Biochemist: Which surface does this nanobody cover on its target, the head-tail adaptor protein from Dethiosulfovibrionaceae?

Target: MRAGQYRDRVEHRRVVKIKDAMGGFKNFEQRLGFRWANVAVPKARDNILAMQGVELRTHVVTVRDRPDAPQMGDILICRALRLRVLAARPDPANACVYLDCVSDKP

Starting nanobody: EVQLVESGGGLVQPGGSLTLSCAASGFTFSSYFDAWYRQAPGKKRELVAAIFPGDLTRYMDSVKGRFTISRDNAKNSVYLQMNSLRAEDTAVYYCARIRFYSGATASWGQGTLVTVSS

In silico complex, binder last:
């Protein structure tokens, strides 16, 4: 991924568990800030589950290889798109990380 | 290559419940999700439920609220709890492990028959 391809502004959030008054836990989305990324349009083969009556949108989000890169379970928000990171694949040769994401909402 | 073995199918009355199990063994690549599919006679195989890393789940509309997919990582097993079963749920149920980066590659189990009949 070349520098000119990081044109999408994404908000990065992380789900953390916080203790409630009942001794259980609830999820809280901690906002970790914004970053430049490339949010790829889903490929036809990446939507194979859509042919089975359940739409599963998969996106590859590419970010720079930094210590604070998104990790599995994190949420990325770009415009109306809300994505859950399922895997991070570093590419040291290109100084980037590929994030395999699924849309949280159809 | 990962090997998947389904179990727990059988005959059940409408309104009944059944738990399907899928035991995984062998090599598994790091980026995958697990799913239950079903195929009724003369119909295409359809996705019933999927479970992703971080326990994100998805269901087909007709089973939402009735079926629950879950995973036990210690046993390398995936489960489908089926409640409030209906005649239209009758099918062979398949477990699949799907690699979800560039080009989907699925490993399939042999299937387990679920019959919902009076």

Structural biologist: The site spans strands, neighbouring loops and a little helix. All structures and binding effects here are computed, not measured. Numbering runs sequentially along each chain, without an antibody scheme.

Biochemist: Taking the start as our reference, which way does G103W in CDR3 move binding?

Structural biologist: The starting pose is uncertain, so G103's contacts are unknown. Predicted binding stays about level, and the pose remains unresolved.

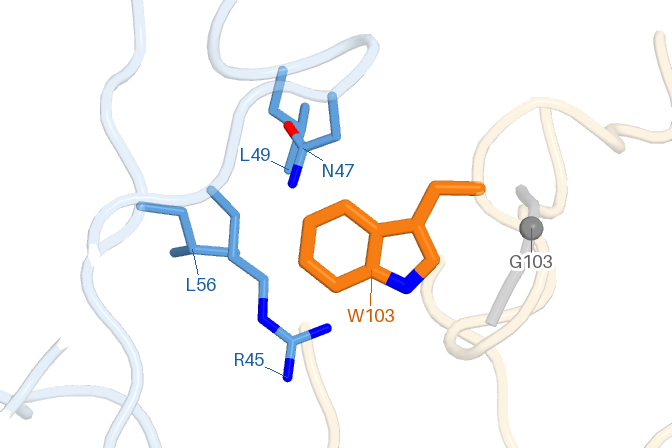
G103W near target L49 and L56, old binder overlaid on the new pose, with the old side chain gray, the new orange and target residues blue. Only one of the repeated predictions is pictured each time, with dashes for its possible hydrogen bonds; the description keeps to bonds found in a majority of the models.

Biochemist: How does L56K, in the binder's CDR2, compare?

Structural biologist: This leucine has no reliable placement either. The candidate is predicted to bind more weakly, with no dependable contacts to explain why.

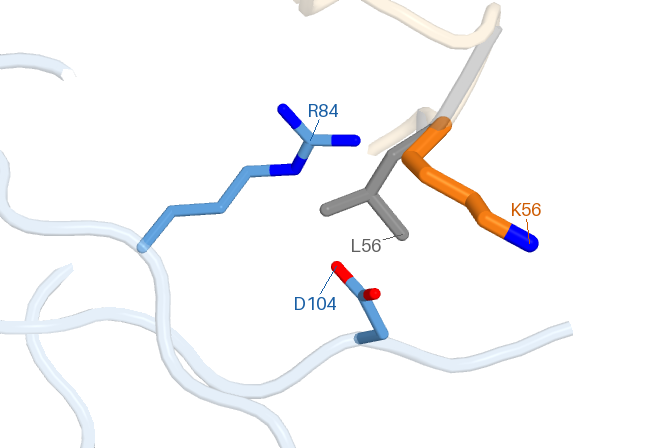
L56K near target R84 and D104, old binder overlaid on the new pose.

Biochemist: Does F52D in CDR2 destabilise association?

Structural biologist: F52's partners are also unclear, but yes, predicted stability falls. Charge may be unwelcome here, though the pose is too uncertain to tell.

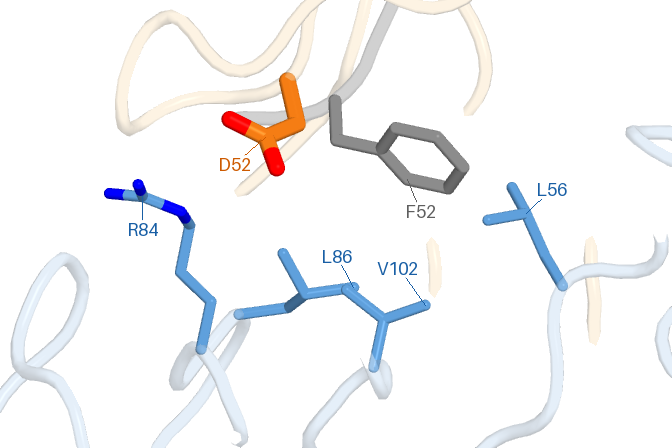
F52D near target L56, L86 and V102.

Biochemist: What is the consequence of S102R in CDR3?

Structural biologist: S102 has no assignable contacts. Predicted binding is enhanced, making this the reference. The arginine finds no consistent partner, so contacts don't explain the gain.

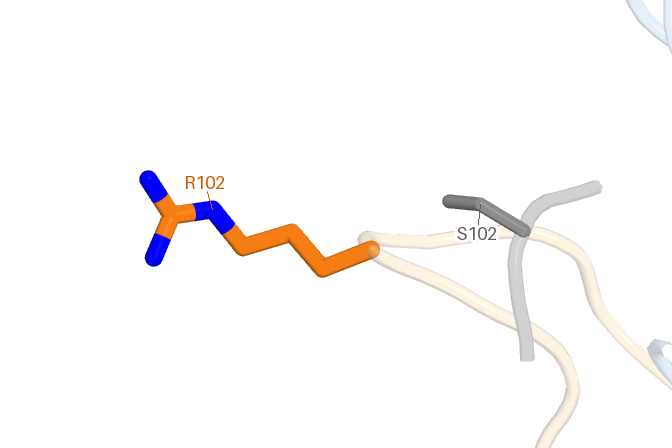
S102R, old binder overlaid on the new pose, with no target residue nearby.

Biochemist: Would you expect R58V in CDR2 to help?

Structural biologist: R58 lies against target L56 and hydrogen-bonds to the backbone of target S103. Valine should hinder engagement. The pose becomes uncertain, plausibly because its side chain cannot make that bond.

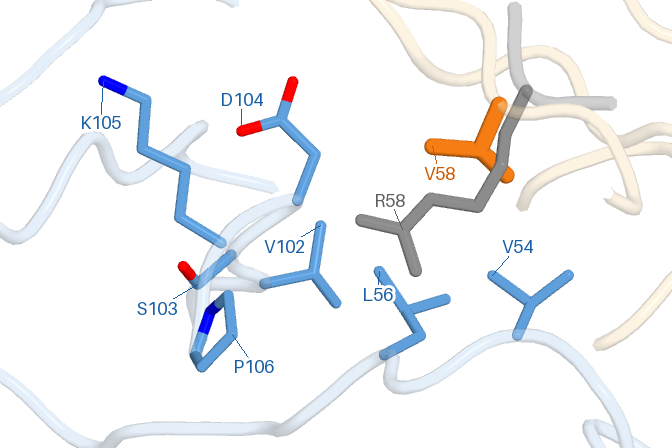
R58V near target L56, V102 and S103.

Biochemist: Is P53R in CDR2 an improvement or a liability?

Structural biologist: P53 rests on target M72 and L86. The mutation is a predicted liability. No clear pose emerges; a long, charged side chain probably suits that nonpolar patch poorly.

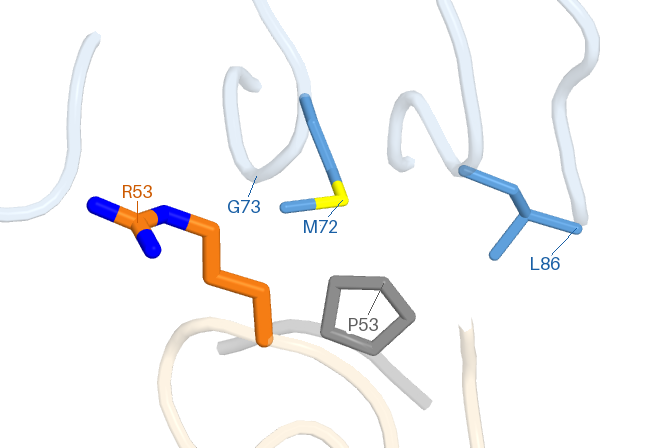
P53R near target M72, G73 and L86.

Biochemist: Which way does F52H move binding?

Structural biologist: In this reference, F52 touches target L86 and V102. Predicted binding deteriorates. The placement becomes unreliable, perhaps because histidine is too polar for those partners.

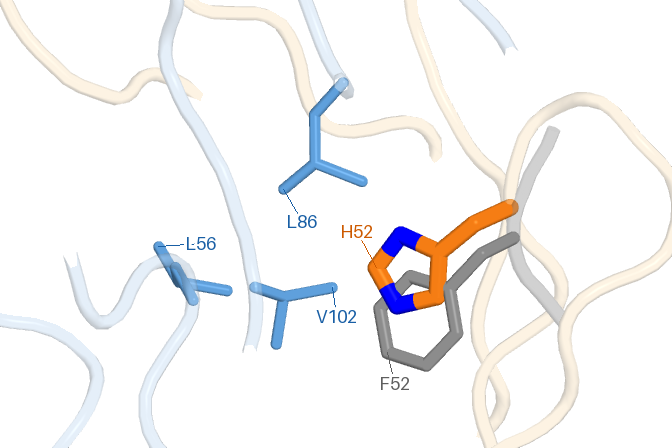
F52H near target L56, L86 and V102.

Biochemist: How does S31E+F33H+P53N compare?

Structural biologist: In CDR1, S31 touches target A87, and F33 touches target L49, L56 and L86; P53 meets target M72 and L86. Modelled binding is tighter, and this becomes the reference.

E31 and N53 both contact target M72, while H33 lies against target L86 and hydrogen-bonds to its backbone. Binder I98 gains target L56, and binder F100 gains target R57. The new bond may help, but no mutation can be credited alone.

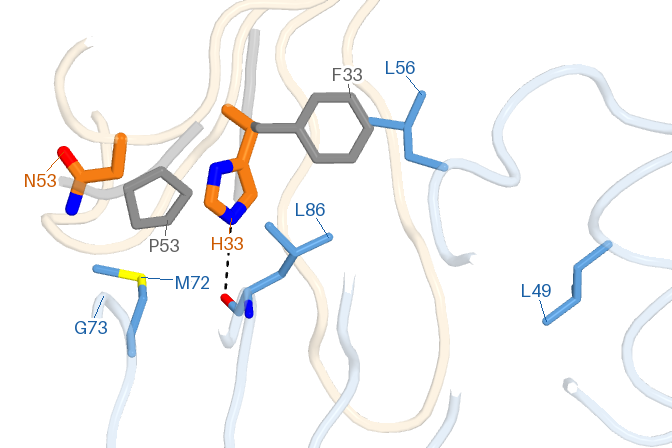
F33H and P53N near target L49, M72 and L86.

Biochemist: Does F52Y+R58M+I98S make association less stable?

Structural biologist: F52 contacts target L56, L86 and V102; R58 touches target V102 and bonds to target S103; I98, in CDR3, meets target L56. Yes, predicted stability drops sharply. There is no trustworthy pose, and losing both arginine's bond and isoleucine's nonpolar bulk could contribute.

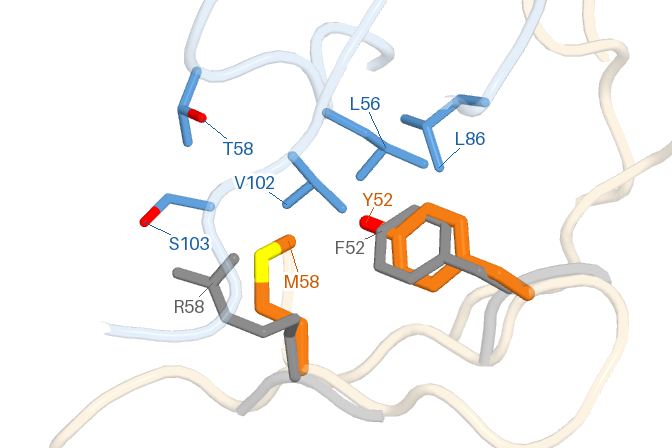
F52Y and R58M near target L86, V102 and S103, overlaid on the reference pose.

Biochemist: What does E31N+R58N+F100L do to binding?

Structural biologist: E31 touches target M72, R58 holds target V102 and S103, and F100 in CDR3 meets target R57, L86 and A87. Predicted binding is greatly reduced, leaving the pose unresolved. All three side chains shrink and may lose reach, but their effects aren't separable.

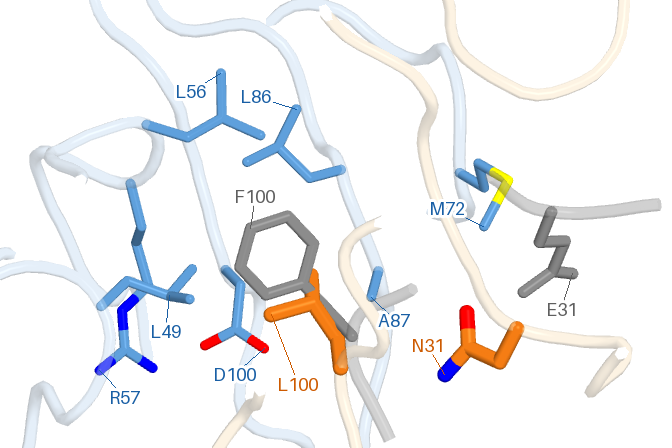
F100L and E31N near target R57, M72 and A87.

Biochemist: Should F52I help engagement?

Structural biologist: The ring spans target L56, L86 and V102. No, isoleucine is expected to hinder it. It keeps the latter two contacts but loses the first, suggesting the ring's breadth matters. Elsewhere, binder H33 gains target M72, while binder F100 leaves target R57.

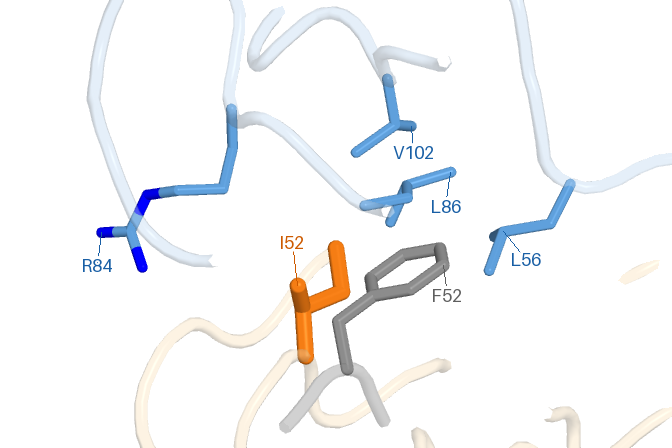
F52I near target L56, L86 and V102.

Biochemist: Is I98G a benefit or a liability?

Structural biologist: I98 leans on target L56. Glycine is predicted to be a major liability. The pose becomes doubtful, perhaps because glycine removes hydrophobic packing and loosens CDR3.

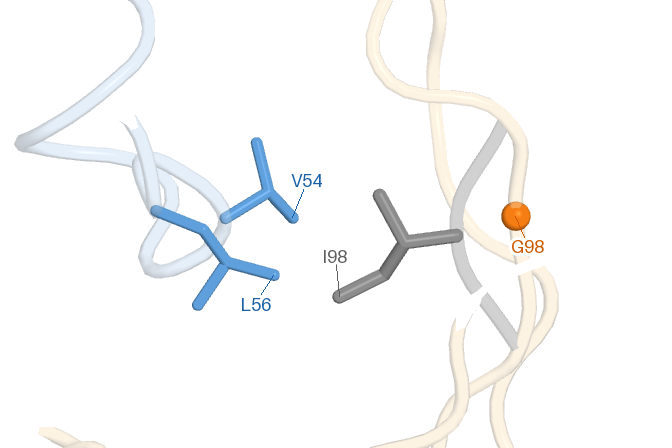
I98G near target V54 and L56, overlaid on the reference pose.

Biochemist: In which direction does A104R in CDR3 shift binding?

Structural biologist: A104 only grazes target L49. The predicted shift is downward. Arginine makes no lasting contact, so it may add bulk with nothing in return.

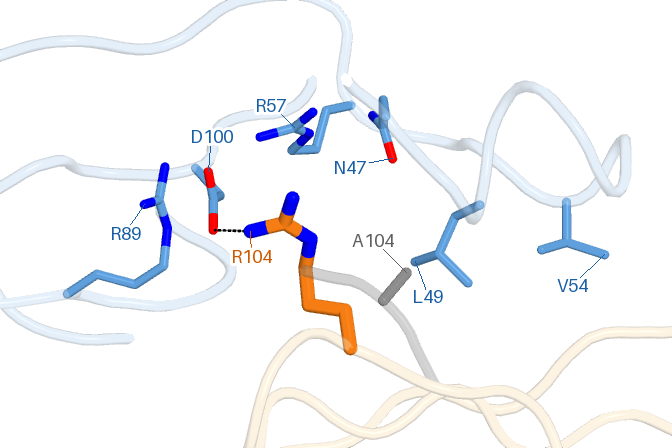
A104R near target L49, R57 and D100.

Biochemist: How does N53P+F100L+R102F bind against the reference?

Structural biologist: N53 touches target M72, F100 meets target R57, L86 and A87, and R102 just brushes target R89. The candidate is predicted to bind far more tightly and becomes the reference.

The restored proline contacts target M72 and L86, and the backbones of binder P53 and G54 hydrogen-bond to target R84. L100 keeps phenylalanine's partners, while F102 has no consistent one. Binder E31 gains target A87 and a bond to the backbone of target A88. However, H33 loses its hold on target L86, and I98 leaves target L56. Proline may shape CDR2 for backbone bonding, though its share isn't isolated.

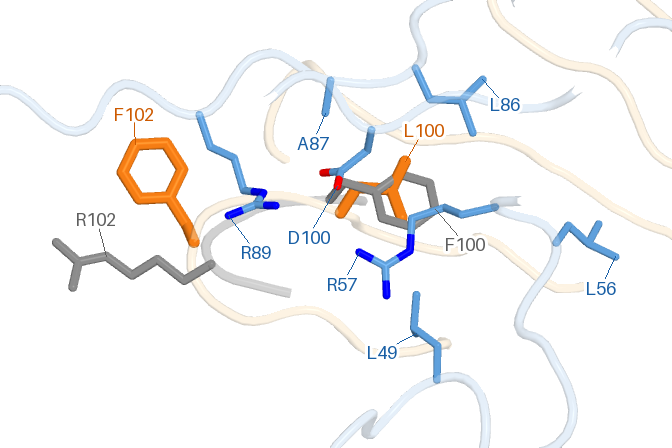
F100L and R102F near target R57, L86, A87 and R89.

Biochemist: Does E31Q destabilise association?

Structural biologist: E31 touches target M72 and A87 and bonds to the backbone of target A88. No, modelled association becomes more stable, so this is now the reference. Glutamine keeps those interactions and adds packing against target A88. Its neutral amide can both donate and accept hydrogen bonds, which may suit backbone surrounded by nonpolar side chains.

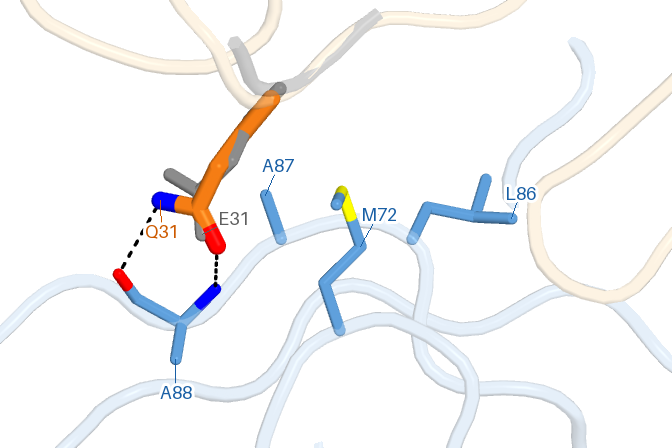
E31Q near target M72, A87 and A88.

Biochemist: How would you summarise Q31N+Y101G+A104L?

Structural biologist: Q31 has the contacts just described; in CDR3, Y101 lies against target R89 and P90, and A104 against target L49. Predicted binding is much reduced. N31 retains only target A87, and G101 merely skims the surface. L104 still meets target L49, and binder H33 gains target L56. Losing the tyrosine ring could hurt, but so could either other mutation.

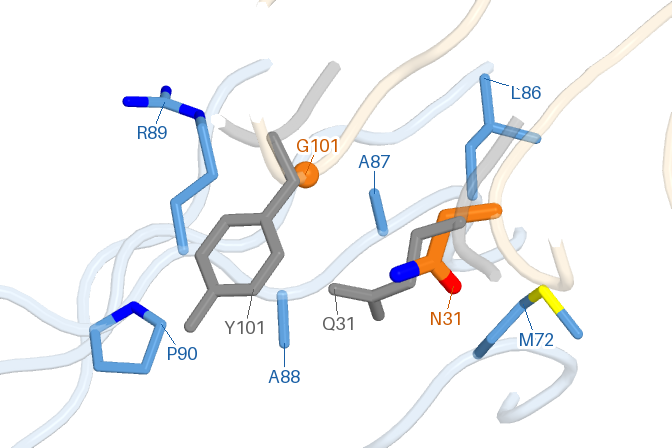
Q31N and Y101G near target A87, A88, R89 and P90.

Biochemist: Would A104L alone help?

Structural biologist: The alanine sits against target L49. No, leucine is expected to hinder engagement severely. It preserves that contact, but binder I98 loses target V54, and the backbone of binder A106 loses its bond to target Q52. The extra bulk probably displaces the loop.

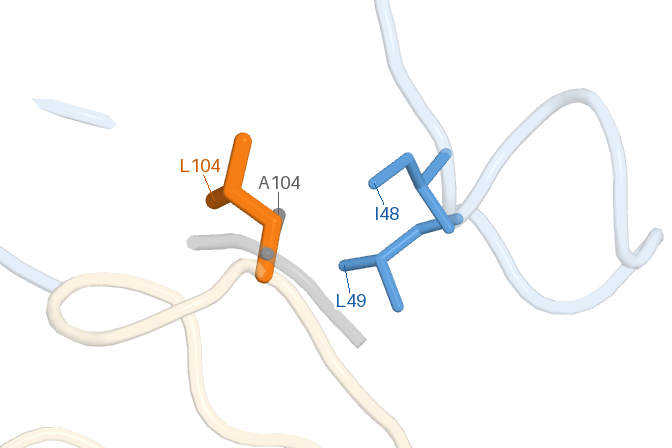
A104L near target I48 and L49.

Biochemist: Does G103D improve binding, or is it a liability?

Structural biologist: G103 has no regular target partner. Aspartate is a serious predicted liability. It finds no partner either, and although binder F102 gains target R89, P53 loses target R84 and L86, and L100 loses target R57. The effect seems indirect, perhaps through charge or loop shape. Tryptophan is neutral in the uncertain starting design, so glycine may not be the only option.

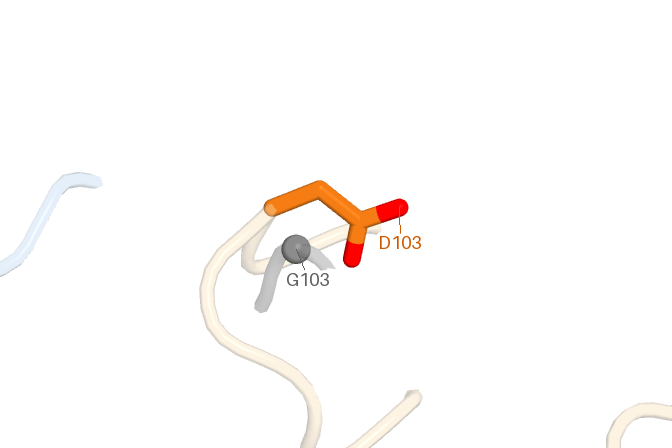
G103D, with no target residue nearby.

Biochemist: Which way does Q31N alone move binding?

Structural biologist: Q31 contacts target M72, A87 and A88, bonding to the last one's backbone. Predicted binding falls steeply. Asparagine keeps only target A87; being one carbon shorter, it probably cannot deliver the same amide to that backbone.

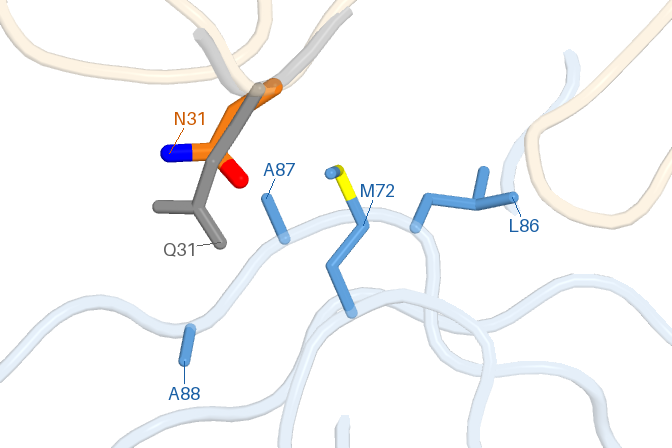
Q31N near target M72, A87 and A88.

Biochemist: Which candidate ranks highest overall?

Structural biologist: The one carrying S31Q+F33H+F100L+S102F relative to the start. It is predicted to bind far better, with a confidently modelled interface.

Its sequence: EVQLVESGGGLVQPGGSLTLSCAASGFTFSQYHDAWYRQAPGKKRELVAAIFPGDLTRYMDSVKGRFTISRDNAKNSVYLQMNSLRAEDTAVYYCARIRLYFGATASWGQGTLVTVSS

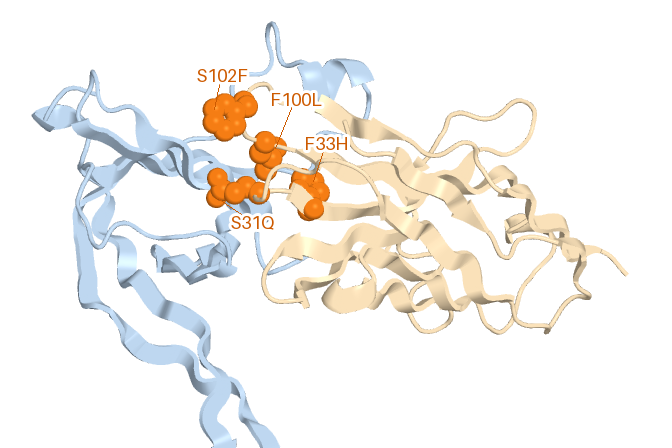
The whole final complex, target pale blue and binder pale orange, with side chains that differ from the start as orange spheres.

Biochemist: What does this target want from a binder?

Structural biologist: The predictions favor a hydrophobic centre: binder F52 across target L56, L86 and V102, P53 on target M72 and L86, I98 on target L49 and V54, and L100 on target R57, L86 and A87. Binder Y101 covers target R89 and P90, and framework residues Y37, L47 and W108 add packing around target V54 and L56.

They also favor surrounding hydrogen bonds. Long polar side chains, binder Q31 and R58, reach the target backbone at A88 and S103, while the CDR2 and CDR3 backbones engage target R84 and Q52. In the binder, avoid shortening 31 or 58, making 52 smaller or polar, stripping the side chain from 98, or placing arginine at 53, aspartate at 103 or bulk at 104.